Biochemist: The target is an F5/8 type C domain-containing protein from Sphingomonas.

Target sequence: MMLSIVHPIAFTVDQARSSGGAGLANLATPSPREAFAASTANATIVLDLGSAQAIDRVVLGFTTASAADGFAVVPGLDGAAVQGVFGHSYRRPPVLRHGLCVLPAPVVTRYVQLRVTAAAPIRAGVAVVGQAIRSAYEYGSGRPLVDTGRSDRLWSGGFGGEGGAVAGGYAWTMVDLTDELRDRLYAMQLDLGTTGDFLAIEDEAATFGLNERIHWGRFPKLETFERQADGTSKLAMAIGDWA

Starting minibinder: SEEDWEFQIEFVEGSKEFRKRLKEALEDGELSKEEVKELKKELKQILERYKGAAENEERAQFVKNFLDYAMEELDLEEDPELLEIREKYVKRLQ

Predicted structure:
């Protein structure tokens, strides 16, 4: 099983090239409660990364889309679209769904176009774009980090310890790390601290329960990689997610 | 392509009533056997109307995603008629 960790690339939304609606800029903010509301059932959202940057994962998170609605990404202003999905959920509707698009190979681009094809206008809480750091993992080898429970409760809607392992506190042990991947994860942890947001995707090829495998959240505490890596090949990873 | 996106828009419009009925049925709780039977009939009509999508990779992926969602929600993942239709899309996407 593979874990994909995405360090988000900062962006602005190109409103002139995007579909109408309210709150397009809210997609660049980390809170899912600050949402974009499309005015049309078929929406285009253009992200401007400011410069050409390598990407291979795009998420449109916390949406009112159905799993049967279309999600696609053009890595650029034009060209072929790559098909994504709105994730299947074990939860009964109404449920907020994440759209995920995995590019077959990284693309270096300044602009990223997200497309939604729905039967009715949707709302979306966040957009996330970046290049994944991917490694094998062992699920459940770490404790849920319930010590961030008050923060997790406030951000996840108040189910701290009980709903907090339940409120999306997850832990993995990444295995078979190369020196390059370890260095990238270390740099990411230094950049984000405990207040920056990142994306964790467990088993992104899964059909069933994909919505529950996409996590948007924060490192619950800073840990030195030197203490966690008892050889150079393993690392504990944890997220306290927003939902 | 832009033509494939136009297909997706047309497909969503052509399946609009099915999507609405399924959503309403799921919000009311468990689907009855009669509701599943009626929704399966509608699903098959949609899949027949758009069967040409299986000849185009982008369109086939979109319709397969819709079919997988519908089969899961209707508890029809092992239905032999729908699996036969689904196989046409799987073959295109290999």
């Amino acid at each position: 099983m593979m874990l994909s960790i995405v360090h988000p690339i900062a962006f602005t939304v190109d409103q002139a090239r995007s579909s109408g609606g309210a709150g397009l800029a809210n997609l660049a903010t980390p809170s899912p409660r600050e949402a974009f509301a499309a005015s049309t059932a078929n929406a285009t959202i253009v992200l401007d990364l400011g410069s050409a940057q390598a990407i291979d994962r795009v998420v449109l998170g916390f949406t009112t889309a159905s799993a049967a609605d279309g999600f696609a990404v053009v890595p650029g202003l034009d060209g072929a679209a790559v098909q994504g999905v709105f994730g299947h959920s074990y939860r009964r509707p109404p449920v907020l769904r994440h759209g995920l698009c995995v590019l077959p190979a990284p693309v270096v681009t300044r602009y990223v176009q997200l497309r939604v094809t729905a039967a009715a206008p949707i709302r979306a809480g966040v957009a996330v774009v970046g290049q994944a750091i991917r490694s094998a993992y062992e699920y459940g080898s770490g404790r849920p980090l319930v010590d961030t429970g008050r923060s997790d409760r406030l951000w996840s809607g108040g189910f701290g310890g009980e709903g907090g392992a339940v409120a999306g506190g997850y832990a993995w042990t990444m295995v078979d790390l190369t020196d390059e991947l370890r260095d990238r994860l270390y740099a990411m942890q230094l950049d984000l601290g405990t207040t920056g947001d990142f994306l964790a995707i467990e088993d992104e090829a899964a059909t069933f329960g994909l919505n529950e495998r996409i996590h948007w959240g924060r490192f619950p505490k800073l840990e030195t990689f030197e203490r966690q890596a008892d050889g150079t090949s393993k690392l504990a990873m944890a997220i306290g997610d927003w939902a | 392509s832009e033509e494939d996106w136009e297909f997706q828009i047309e497909f969503v419009e052509g399946s609009k009533e099915f999507r609405k009925r399924l959503k309403e049925a799921l919000e009311d709780g468990e689907l009855s056997k009669e509701e599943v039977k009626e929704l399966k009939k509608e699903l098959k009509q949609i899949l027949e109307r758009y069967k040409g999508a299986a000849e185009n990779e982008e369109r086939a992926q979109f319709v397969k995603n819709f079919l997988d969602y519908a089969m899961e929600e209707l508890d029809l993942e092992e239905d032999p008629e729908l699996l036969e239709i689904r196989e046409k899309y799987v073959k295109r996407l290999q």

Structural biologist: The structures are predictions, and every verdict on binding is computed from them rather than measured.

Biochemist: The first trial is K16W, in the binder's first helix. What does Lys16 touch?

Structural biologist: Nothing consistently, yet the variant is a far poorer predicted binder, with no reliable placement on the target. Tryptophan may be too bulky here.

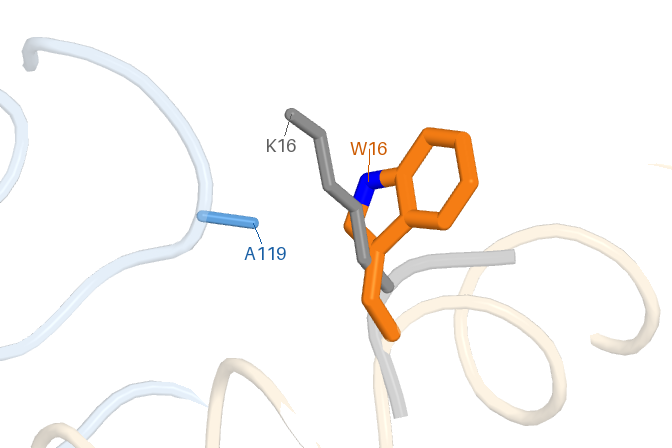
K16W near target Ala119, with the old side chain gray, the new one orange and target residues blue. In every panel, a dashed line is a polar contact in that particular model; only those that persist from model to model count as bonds in the text.

Biochemist: What about S1P, where the terminal serine grazes target Arg115?

Structural biologist: It is expected to help and becomes the baseline. Pro1 makes no lasting contact, and binder Glu58 leaves target Gln83. Proline might steady the start of the helix, but the contacts don't explain the gain.

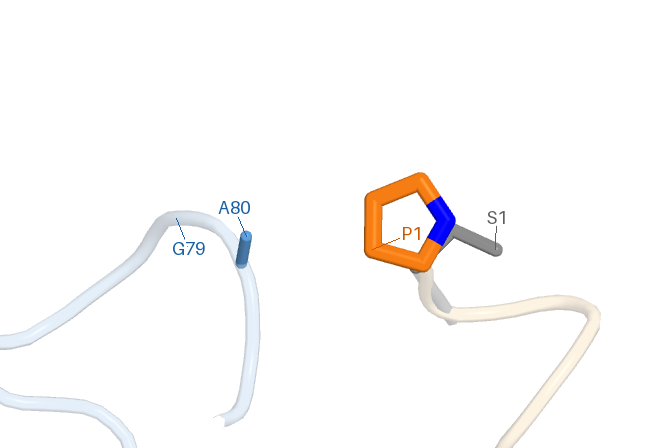
S1P with target Gly79 and Ala80.

Biochemist: And V12I/K16M? Binder Val12 rests against target Thr117, Ala118 and Ala119, while Lys16 brushes Ala119.

Structural biologist: The pair is expected to hurt badly. Ile12 keeps the same partners and Met16 settles against Ala119. Crowding is possible, but neither replacement can be singled out.

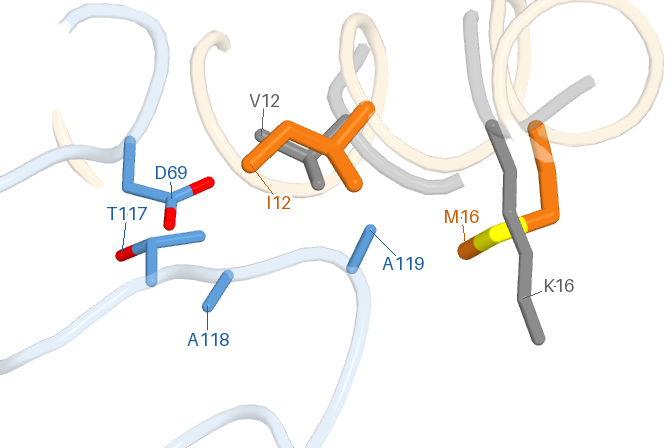
V12I/K16M with target Asp69, Thr117, Ala118 and Ala119.

Biochemist: E27D shortens a first-helix glutamate with no steady target partner. Does that matter?

Structural biologist: It gives a poorer predicted binder. Asp27 has no partner either, though binder Glu72 gains contact with target His88. Aspartate suits helices less well, which might contribute.

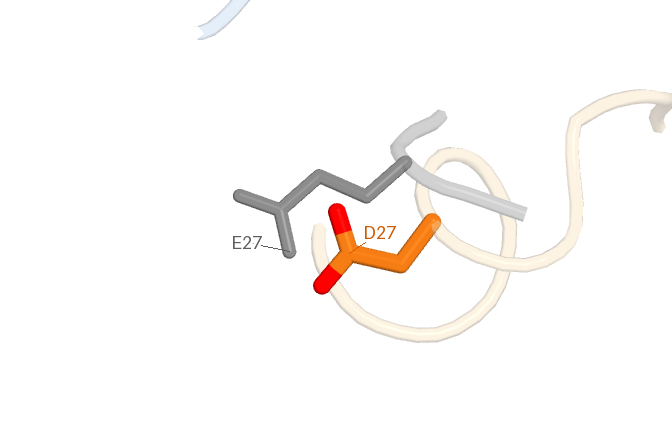
E27D, with no target residue close enough to draw.

Biochemist: What about E27D/Q61R? Gln61, in the binder's third helix, also lacks a steady partner in the baseline.

Structural biologist: This is a far better predicted binder, and both replacements carry forward. Neither touches the target consistently, but binder Asn65 now hydrogen-bonds to the backbone of target Ala67, and binder Glu73 meets target Pro93. Since E27D alone is unfavorable, Arg61 probably drives the gain, indirectly or together with Asp27.

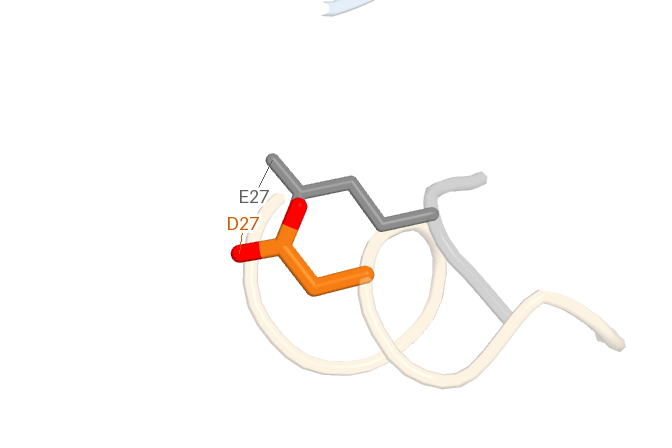
E27D from the E27D/Q61R pair, with no target residue close enough to draw.

Biochemist: How does Q8M fare? Binder Gln8 hydrogen-bonds to target Gln83.

Structural biologist: It is expected to help, so it joins the baseline. Met8 lies against target Gly70 and Gln83, while binder Trp5 trades its hydrogen bond to target Thr117 for nonpolar contact with Ala72, Val116 and Thr117. A flexible, greasy side chain probably fits these strands better than an amide.

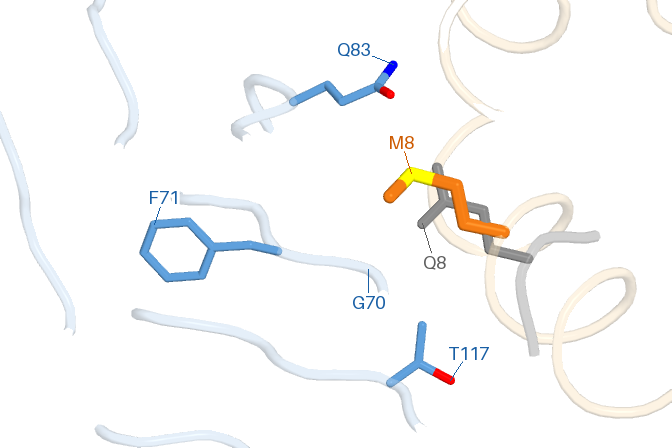
Q8M with target Gly70, Phe71, Gln83 and Thr117.

Biochemist: M8R/E72L changes that methionine and binder Glu72, which hydrogen-bonds to target His88. What follows?

Structural biologist: A much poorer predicted binder. Arg8 only skims target Ala81, Gln83 and Thr117, and Leu72 touches His88 without the bond. Binder Glu58 also loses its hydrogen bonds to Gln83. Charge may suit position 8 badly, though this pair can't establish that.

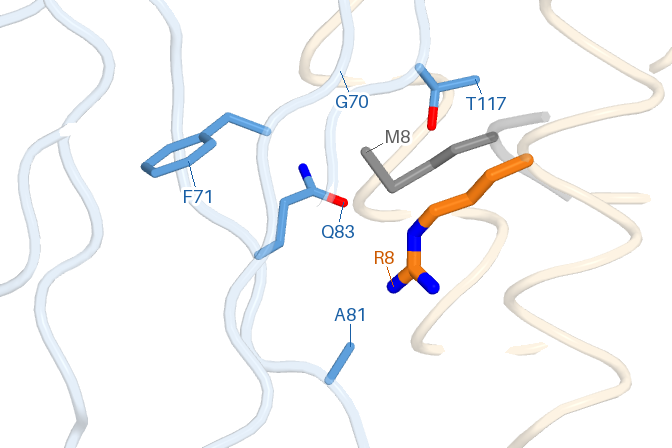
M8R from M8R/E72L, with target Gly70, Ala81, Gln83 and Thr117.

Biochemist: And K16D/E58D? Binder Lys16 now leans on target Ala119, and Glu58 hydrogen-bonds to target Gln83.

Structural biologist: Together they are expected to hurt severely, and no dependable binding arrangement emerges. Charge reversal at 16 or shorter reach at 58 could be responsible.

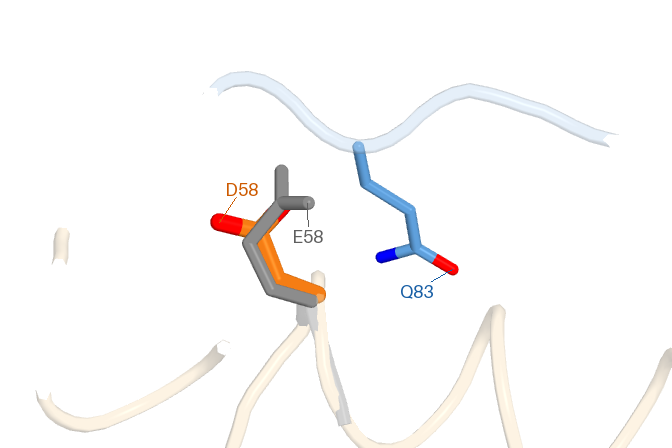
E58D from K16D/E58D, overlaid on the baseline's pose beside target Gln83.

Biochemist: Consider R19K/E72K. Binder Arg19 forms a salt bridge with target Asp69, hydrogen-bonds to the Ala68 backbone and touches Ala68 and Ala119. Glu72 bonds to target His88.

Structural biologist: The result is a far poorer predicted binder. Lys19 retains only the salt bridge, and Lys72 moves to target Phe208. Arginine's broad guanidinium group can probably engage this loop in ways lysine cannot, but either replacement may contribute.

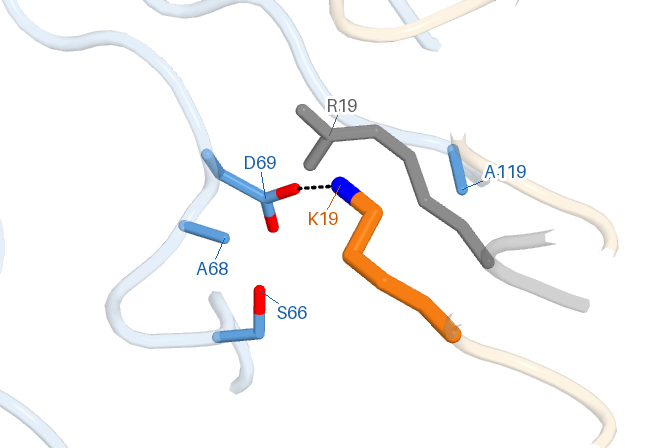
R19K from R19K/E72K, with target Ser66, Ala68, Asp69 and Ala119.

Biochemist: What of E2W/W5Q? Binder Glu2 makes a salt bridge with target Arg115, and Trp5 covers target Ala72, Arg115, Val116 and Thr117.

Structural biologist: That is expected to hurt greatly. Trp2 finds no stable partner, Gln5 just hydrogen-bonds to Thr117, and binder Met8 leaves target Gly70. The likely cost is losing both a charge pair and a broad aromatic surface, in unknown shares.

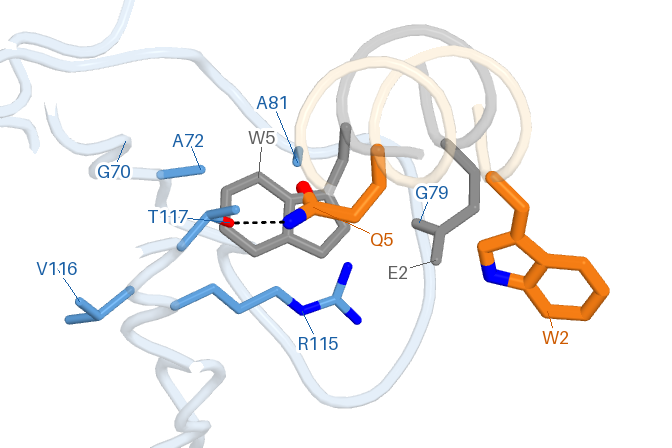
E2W/W5Q with target Ala72, Arg115, Val116 and Thr117.

Biochemist: Y69F removes the hydroxyl from binder Tyr69, which lies along target Ser66, Ala67 and Ala68. Any effect?

Structural biologist: Predicted binding is about the same, so the baseline stays. Phe69 loses Ser66 but keeps both alanines, suggesting that the ring does the useful work.

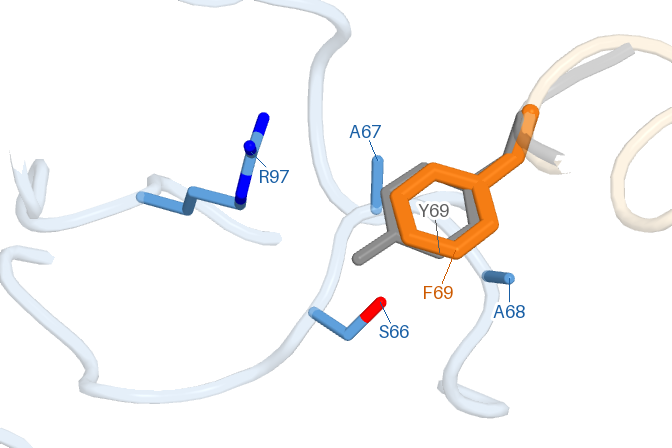
Y69F with target Ser66, Ala67, Ala68 and Arg97.

Biochemist: And R61F, where binder Arg61 only just reaches target Gln83?

Structural biologist: It is expected to make little difference and isn't kept. Phe61 rests against target Gln83 and Val85. The earlier gain therefore seems not to require a positive charge here.

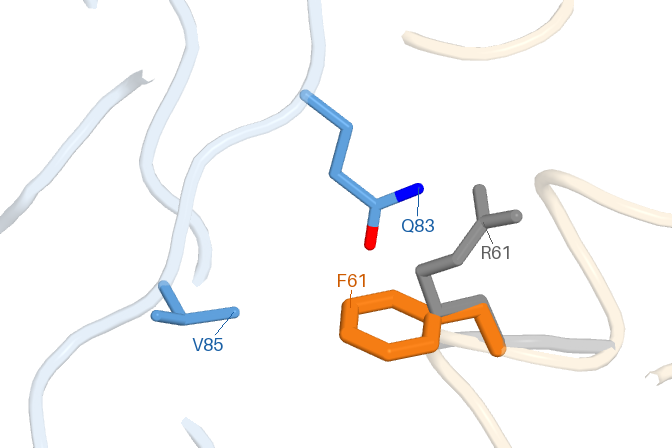
R61F with target Gln83 and Val85.

Biochemist: What does E58D do alone, given Glu58's hydrogen bonds to target Gln83?

Structural biologist: It is a comparable predicted binder, and Glu58 stays. Asp58 retains the backbone hydrogen bond, which may suffice. That points to K16D as the main liability in the earlier pair.

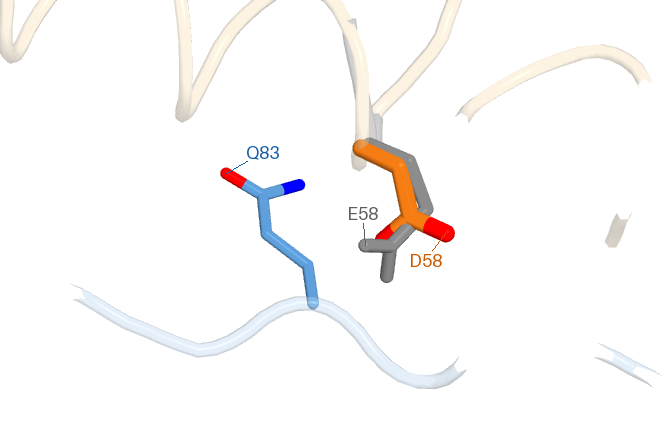
E58D with target Gln83.

Biochemist: How about E72F, at the binder glutamate bonded to target His88?

Structural biologist: No real change is expected, and it isn't adopted. Phe72 contacts target Arg92 and Phe208 and makes a backbone hydrogen bond with Arg92, while binder Asn65 bonds to His88. These may compensate. Glu72 looks dispensable, which shifts suspicion toward M8R and R19K, although leucine and lysine needn't behave like phenylalanine.

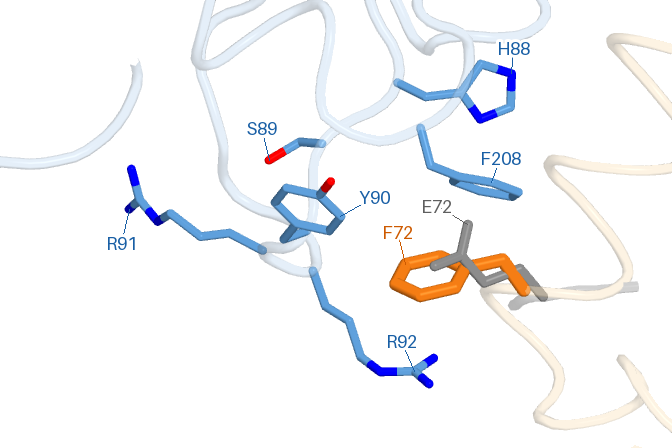
E72F with target His88, Arg92 and Phe208.

Biochemist: I9V trims binder Ile9, which sits against target Thr117. What happens?

Structural biologist: Predicted binding holds level, leaving the baseline alone. Val9 still reaches Thr117, so the extra carbon apparently adds little.

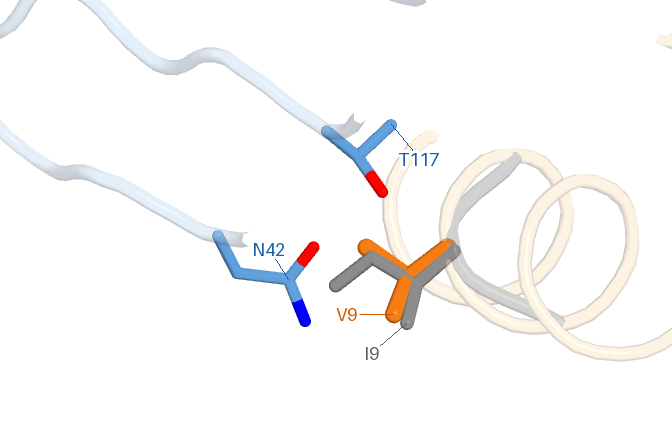
I9V with target Asn42 and Thr117.

Biochemist: And M8Q/V12I? Binder Met8 touches target Gly70 and Gln83, and Val12 touches target Thr117 and Ala118.

Structural biologist: They make a much poorer predicted binder. Gln8 regains its bond to Gln83 and Ile12 adds target Ala119, but binder Trp5 loses target Ala72 and Val116, and binder Lys16 loses Ala119. Undoing Q8M probably explains part of it. Ile12 appears in both this pair and the unfavorable V12I/K16M, so it is suspect, though never tested alone.

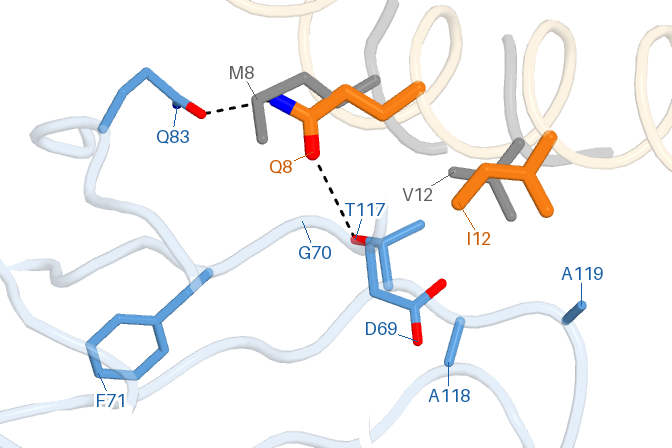
M8Q/V12I with target Gly70, Gln83, Thr117, Ala118 and Ala119.

Biochemist: What about I9Q, putting a polar residue where binder Ile9 meets target Thr117?

Structural biologist: It is expected neither to help nor to hurt, and isn't retained. Gln9 still lies against Thr117, and binder Trp5 gains target Gly70. This position seems tolerant of both size and polarity changes.

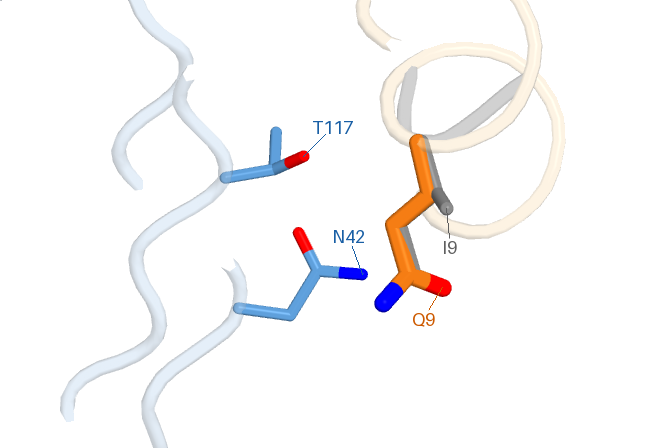
I9Q with target Asn42 and Thr117.

Biochemist: Which design comes out best?

Structural biologist: The one carrying S1P/Q8M/E27D/Q61R, a far better predicted binder than the start, with a confidently modelled interface.

Final sequence: PEEDWEFMIEFVEGSKEFRKRLKEALDDGELSKEEVKELKKELKQILERYKGAAENEERARFVKNFLDYAMEELDLEEDPELLEIREKYVKRLQ

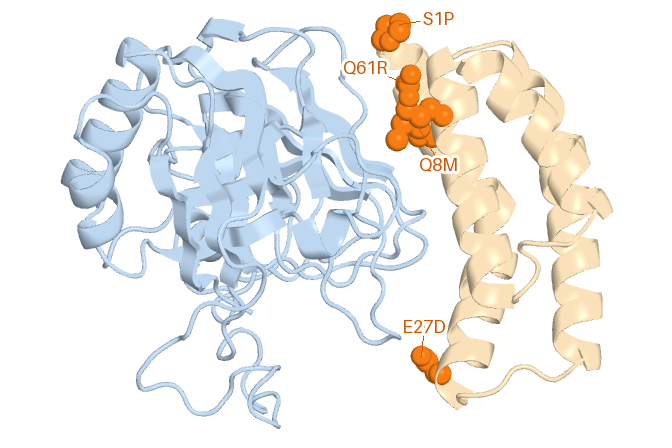
The final complex, with the target pale blue, the binder pale orange and side chains that differ from the start as orange spheres.

Biochemist: So what does this target want from a binder?

Structural biologist: The predictions favor nonpolar coverage of its strands, flanked by charge pairs. On the first helix, that means Trp5 over target Ala72 and Arg115 through Thr117, Met8 against target Gly70 and Gln83, and compact Val12 by target Thr117 and Ala118. Binder Glu2 pairs with target Arg115, and Arg19 with target Asp69. Of these binder positions, only 8 is tested singly.

On the third helix, aromatic Phe62, Phe66 and Tyr69 cover the target from Ser66 to Gly70, while binder Asn65 bonds to the target's Ala67 backbone and Glu58 to its Gln83. Arginine or phenylalanine serves at binder position 61, and 9, 58, 69 and 72 each tolerate some change.

The predictions favor keeping binder Lys16, avoiding tryptophan and probably aspartate there. They also suggest caution over a charge at 8, a larger residue at 12, lysine at 19, or giving up Glu2 and Trp5 together.